Engineer: A helical tyrosine, offering both a ring to lean on and a hydrogen-bonding partner, sits in the site on our target, a RelE/StbE family addiction module toxin from Lachnospiraceae. The binder is a nanobody.

The target sequence: MYEIIFYEDADGYSSIADYIYTLKKKAATDKSSRINLNKIIAFLDLLQEYGTRIGEPVTKHVNGDIWELRPLKNRILFACYKNNTFILLHYFTKKTKKLPQKELEQALRNLNNFKERNG

The starting nanobody: QWQLVESGGGLVQAGGSLRLSCTASGFTLGIFPNGWYRQTAGNEREWVAFIFRDGDTQYADSVKGRFTISRDNAKNTVYLQMNSLKPEDTAVYYCATFGRRGGRGNIYWGQGTPVTVSS

How do they meet?

Analyst: Every structure and outcome here is computed, and none is backed by measurement. Numbering runs sequentially along each chain, not by an antibody scheme.

That tyrosine is target Y50. In the binder's CDR3, F98 and G99 form backbone hydrogen bonds to it, and F98 and I107 rest against it, also reaching target I54 and R53 respectively. Target E49 takes a salt bridge from binder R100 and a backbone hydrogen bond from G105. In CDR2, D54 and D56 pair with target K39, F52 covers target F43, and F50 and Q58 touch target P57. Framework W47 lies against target E56 and P57. This design is our initial reference.

Engineer: The first step is N106D, in CDR3. What happens?

Analyst: It is predicted to be tolerated, with no real change, so the reference stays. Binder N106 only grazes target Y50 and R53, whereas the similarly sized but negative aspartate forms a salt bridge with that arginine. The new pair brings no evident gain, perhaps because both charges are already well served by water.

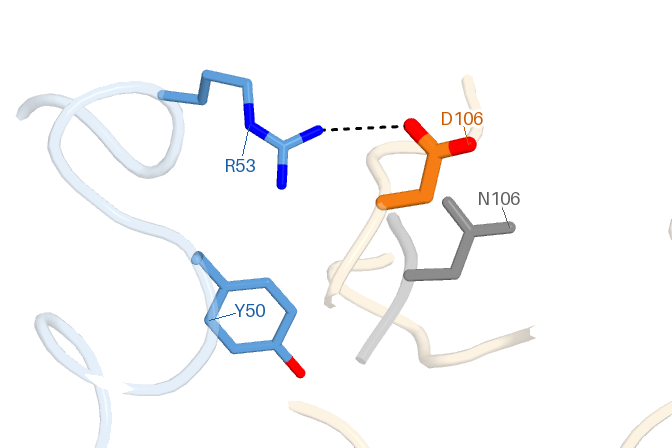
N106D beside target Y50 and R53, with the old side chain gray, the new one orange and target residues blue. In every panel, a dashed line is a polar contact in that particular model; the description keeps to bonds found in a majority of the models.

Engineer: What about D56V in CDR2, with F98N and I107D in CDR3?

Analyst: That variant is predicted to bind worse. In the reference, D56 pairs with target K39, while F98 and I107 cover target Y50, I54 and R53. The variant has no reliable placement, so its contacts are unknown. Removing a charge and making two hydrophobic side chains polar could each hurt, but their effects cannot be separated.

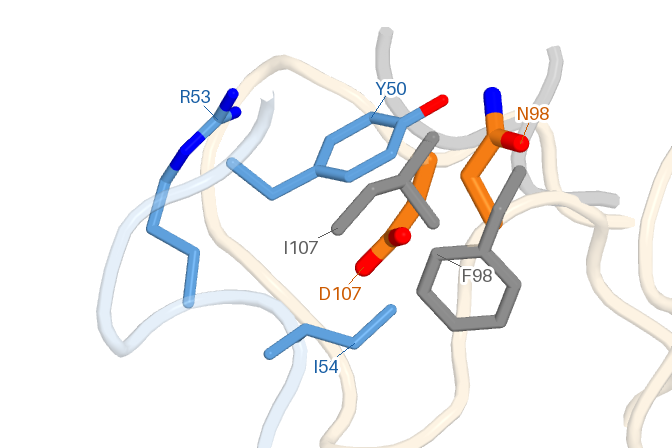
F98N and I107D, laid onto the earlier design's pose, with target Y50, R53 and I54.

Engineer: And F98Y, G99M and G105R, all in CDR3?

Analyst: The predicted effect is negative. All three original residues hydrogen-bond through the backbone, F98 and G99 to target Y50 and G105 to target E49, and the variant finds no dependable pose. Glycine allows turns and close approaches that other residues resist, so two long side chains may reshape the loop, though the hydroxyl added at 98 could also matter.

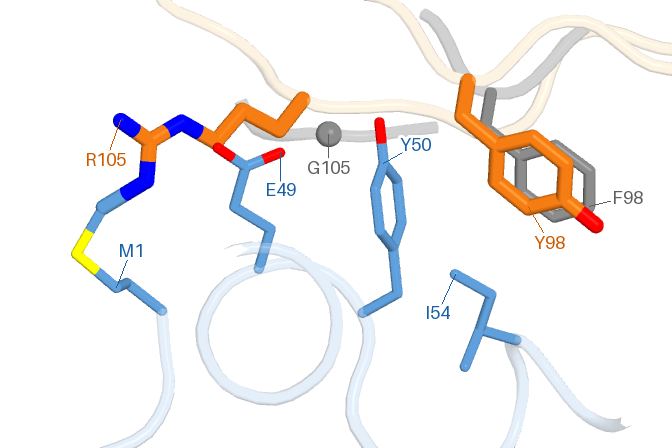
G105R and F98Y with target M1, E49, Y50 and I54.

Engineer: The next step has an edit in each loop: G30S, Q58R and N106D.

Analyst: Together they are predicted to be advantageous, and all three enter the reference. Binder position 30 has no steady contact before or after. R58 keeps the glutamine's contact with target P57, although it brings a positive charge near target K39, and D106 again bridges to target R53. Since N106D alone changes little, the other edits or the combination probably matter, but the contacts do not show how.

In this reference, binder G105 directs its backbone hydrogen bond to target R53, and I107 rests on that arginine alone.

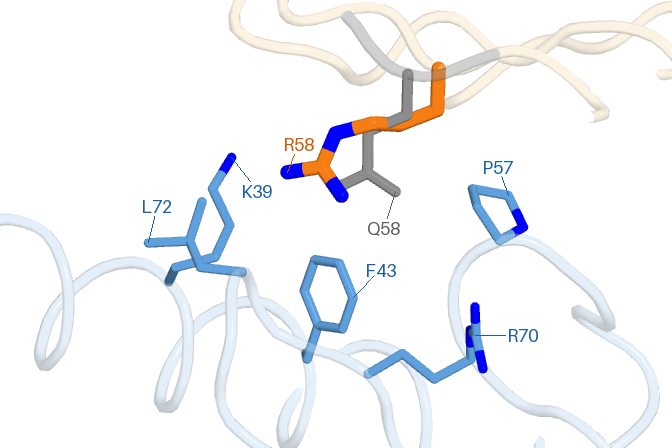
Q58R with target K39, F43, P57, R70 and L72.

Engineer: From there, how do R100P, G105N and I107L fare in CDR3?

Analyst: They are predicted to be severely damaging. Binder R100 pairs with target E49, G105 and I107 both engage target R53, and no trustworthy arrangement emerges for their replacements. Proline cannot keep the salt bridge and also restricts the backbone, which is one plausible cause among three simultaneous changes.

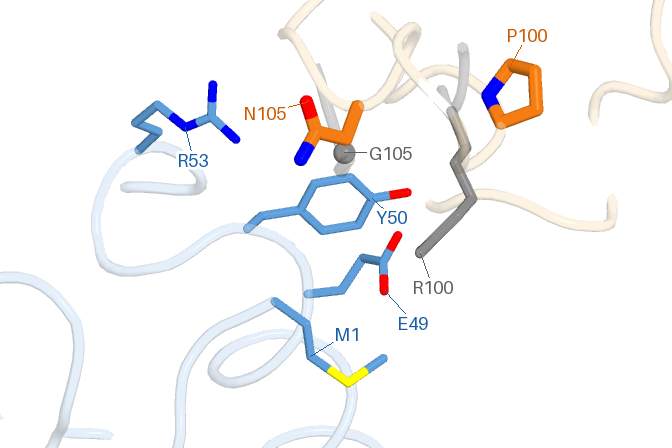
G105N and R100P with target M1, E49, Y50 and R53.

Engineer: What do R58Y in CDR2 and R100K and G102N in CDR3 do?

Analyst: Their predicted effect is negative. Binder Y58 removes the like-charge pairing and lies against target K39, F43 and P57. K100 preserves the salt bridge to target E49, and position 102 has no lasting contact either way. Elsewhere, binder F52 loses its contact with target P57. The tyrosine may disturb that neighbouring ring, or CDR3 may miss its glycine. Either way, more contact at one position need not improve the whole.

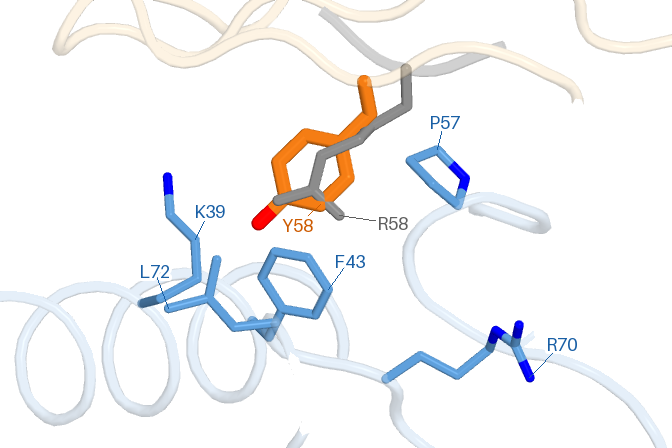
R58Y with target K39, F43, P57, R70 and L72.

Engineer: Suppose the edits are P33S in CDR1 and G105L in CDR3.

Analyst: Then the nanobody is predicted to bind far worse. Its P33 only brushes target L46 and Y50, while G105 hydrogen-bonds to target R53, and the new residues cannot be placed with confidence. The proline might shape CDR1 despite its light contact, or leucine might fit poorly at 105.

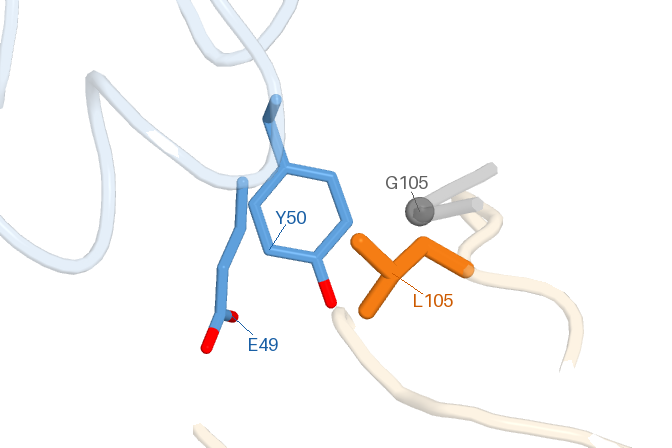
G105L with target E49 and Y50.

Engineer: The binder has its own R53, in CDR2. What about R53W with D106F?

Analyst: The predicted effect is strongly negative. Binder R53 has no steady target contact, whereas D106 pairs with the target's R53. Phenylalanine cannot make that salt bridge, and the pair of edits trades two charges for bulky aromatic rings. With no convincing pose for the variant, this step alone cannot say which trade matters.

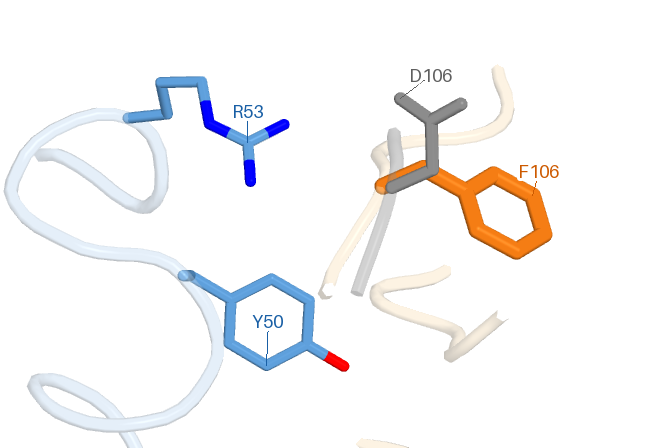
D106F with target Y50 and R53.

Engineer: How about P33D, F50L and G105W, one in each loop?

Analyst: That set is predicted to be very damaging. In the reference, binder F50 lies against target I54 and P57, P33 sits at the edge of target L46 and Y50, and G105 bonds to target R53. The variant's contacts are unresolved. A charge beside a hydrophobic patch, a lost ring and a very large residue in place of glycine are all possible liabilities.

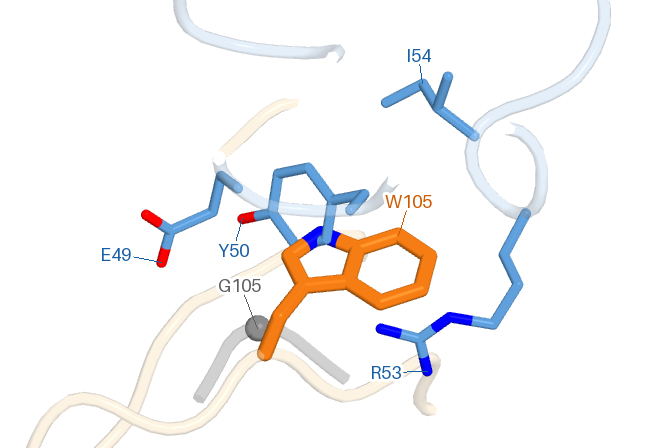
G105W, laid onto the earlier design's pose, with target E49, Y50, R53 and I54.

Engineer: And D106F by itself?

Analyst: It is predicted to be tolerated, about level with the reference, which keeps D106. The salt bridge to target R53 disappears, and the phenylalanine just skims target Y50. That bridge therefore looks dispensable, as the first step suggests. It also implies that the large loss with R53W and D106F comes from the tryptophan or from the two together.

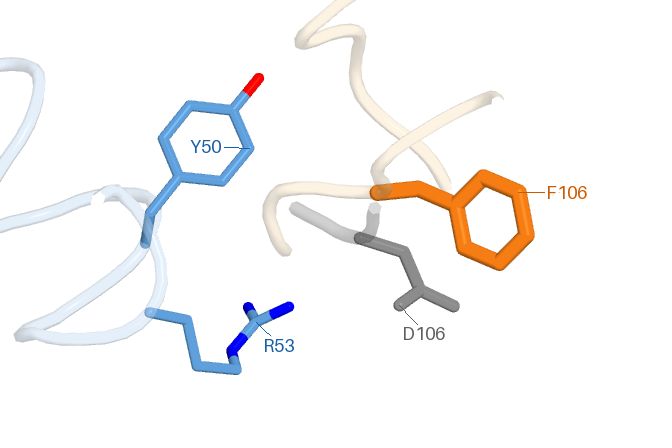
D106F beside target Y50 and R53.

Engineer: What comes of P33V in CDR1 with I107W in CDR3?

Analyst: This variant is predicted to bind much worse. Binder P33 lightly touches target L46 and Y50, and I107 leans on target R53, but neither replacement has a reliable position. Tryptophan may be too large for the isoleucine's space. Every variant so far that replaces P33 also fares very badly, though always with other edits alongside.

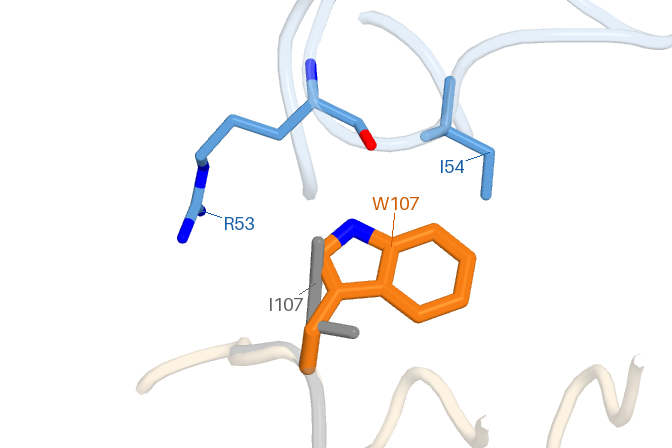
I107W, laid onto the earlier design's pose, with target R53 and I54.

Engineer: Within CDR3, what about F98V and G105K?

Analyst: The pair has a large negative predicted effect. Binder F98 spans target Y50 and I54, and G105 bonds to target R53, while the variant settles into no clear pose. Valine is probably too short to replace the ring, and lysine could put a positive charge near the target arginine. Neither explanation is isolated here.

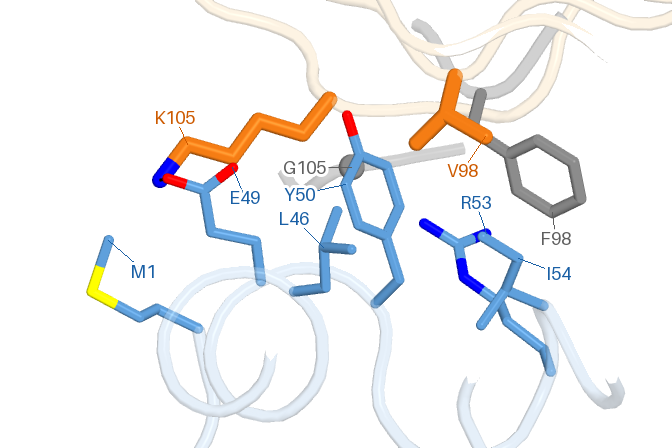
G105K and F98V with target M1, L46, E49, Y50, R53 and I54.

Engineer: This step is a single edit in CDR2, F52L.

Analyst: It is predicted to be damaging. Binder F52 reaches across target F43, L46, P57 and V58. Leucine keeps F43 and touches K39 but gives up the rest, and although binder F50 picks up target V58, that does not compensate. The inference is that hydrophobicity alone is insufficient here, and this patch suits a broad, flat ring.

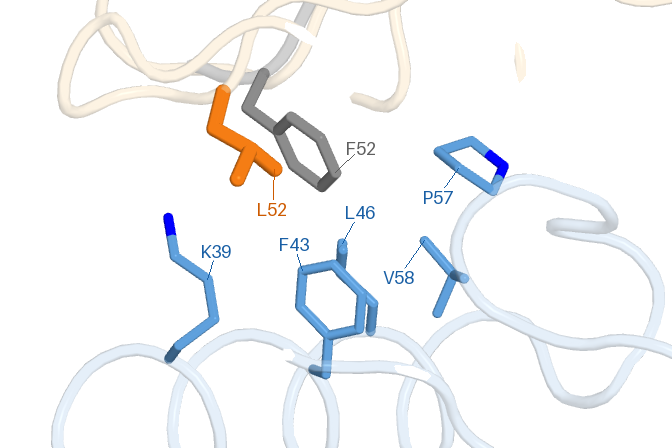
F52L with target K39, F43, L46, P57 and V58.

Engineer: What about binder R53A together with I107Q?

Analyst: The result is predicted to bind worse. Binder R53 has no stable contact to lose, but I107 lies along the target's R53, and the variant cannot be positioned reliably. An arginine has a hydrocarbon stem that isoleucine can cover, so polar glutamine may be a poorer partner. A contribution from the alanine remains possible.

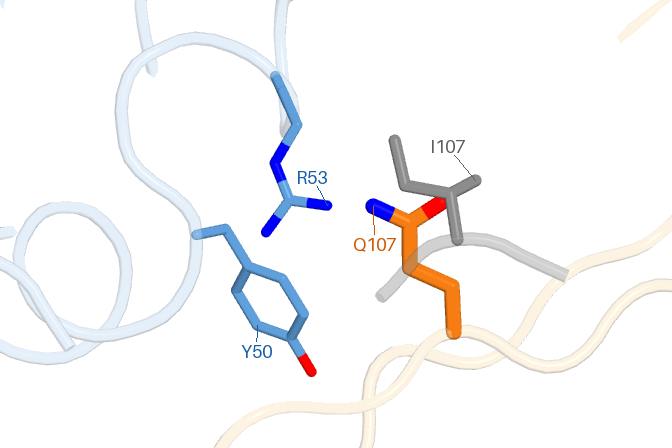
I107Q with target Y50 and R53.

Engineer: And R100K with G105P in CDR3?

Analyst: The predicted effect is positive, and both edits join the reference. Binder K100 retains the salt bridge to target E49. P105 gives up the glycine's hydrogen bond to target R53 and instead nestles against target E49 and Y50, while binder I107 regains contact with Y50.

So glycine is not essential at 105, despite the losses in variants carrying arginine, asparagine, leucine, tryptophan or lysine there. Proline's compact ring may add contact while holding a suitable turn, but this step does not separate it from the lysine at 100.

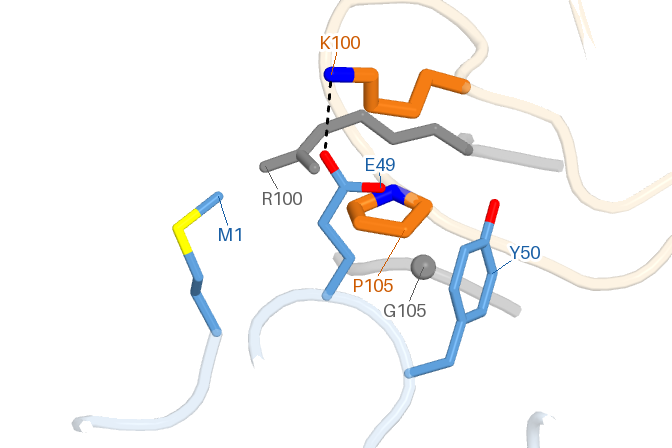
G105P and R100K with target M1, E49 and Y50.

Engineer: What does R53V do alone, in the binder's CDR2?

Analyst: It is predicted to be advantageous and is carried into the reference. Neither arginine nor valine makes steady contact with the target, but binder R58 gains a hydrogen bond to the backbone of target P71. The benefit appears indirect, perhaps through the shape of CDR2. Simply removing the charge may not be enough, since the tryptophan and alanine variants lose ground, although each carries a second edit.

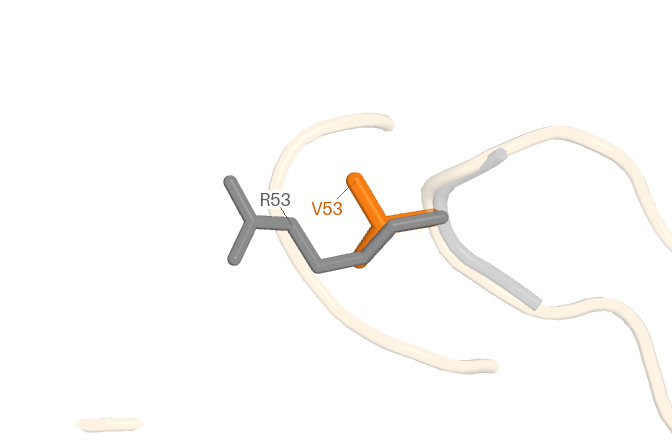
R53V, with no target residue close enough to be drawn.

Engineer: How do R58Y in CDR2 and F98H in CDR3 compare with that?

Analyst: With them the nanobody is predicted to bind far worse, so the reference stands. Binder R58 touches target P57 and bonds to the P71 backbone, while F98 covers target Y50 and I54. The variant yields no dependable contacts. Tyrosine may fail to reproduce the arginine's hydrogen bond, and histidine is a smaller, more polar ring than phenylalanine, so both loops may suffer.

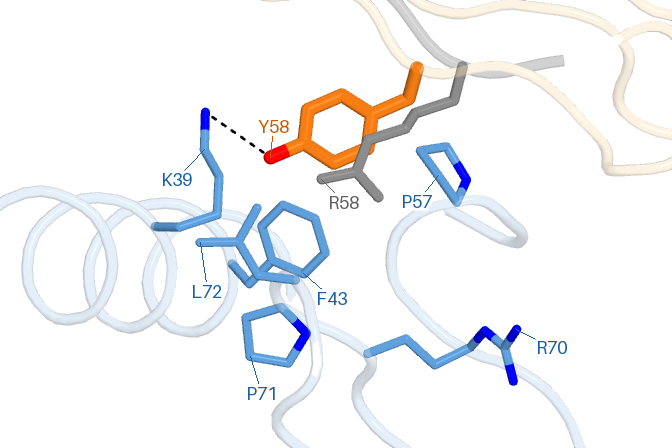
R58Y with target K39, F43, P57, R70, P71 and L72.

Engineer: Which design is best overall?

Analyst: The one carrying G30S, R53V, Q58R, R100K, G105P and N106D. It is predicted to bind far better than the start, with moderate confidence in its modelled interface.

Its sequence: QWQLVESGGGLVQAGGSLRLSCTASGFTLSIFPNGWYRQTAGNEREWVAFIFVDGDTRYADSVKGRFTISRDNAKNTVYLQMNSLKPEDTAVYYCATFGKRGGRPDIYWGQGTPVTVSS

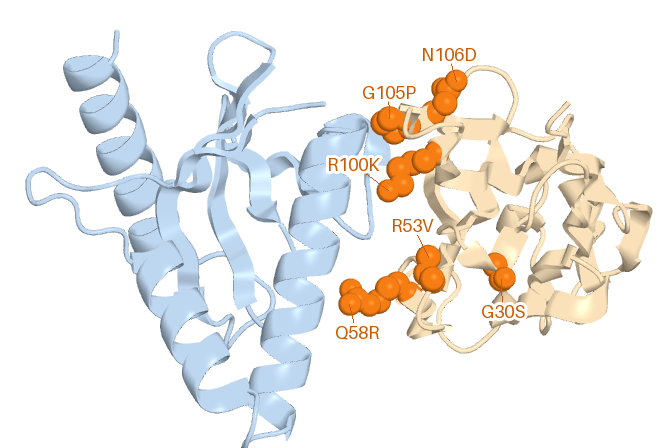
The whole final complex, with the target pale blue, the binder pale orange and side chains that differ from the start as orange spheres.

Engineer: So what does this target want from a binder?

Analyst: The predictions favor hydrophobic cover on two patches, with complementary charges beside them. Around target F43, P57 and V58, the cover comes from binder W47, F50 and F52, and the clearest evidence is for phenylalanine over leucine at 52. Around target Y50, it comes from an aromatic F98, a compact P105 and an aliphatic I107, with backbone hydrogen bonds from F98 and G99.

At the edges, the favored design has acidic binder residues at 54 and 56 for target K39, a positive residue at 100 for target E49, and an arginine at 58 reaching the backbone of target P71. Valine is preferred to arginine at binder 53 despite making no steady contact, while the salt bridge from 106 appears optional.

The changes to avoid are less certain, because most come in combinations. The predictions disfavor variants that replace binder P33 or F98, put tyrosine at 58, place long or bulky side chains at 105, or make 107 polar or much larger.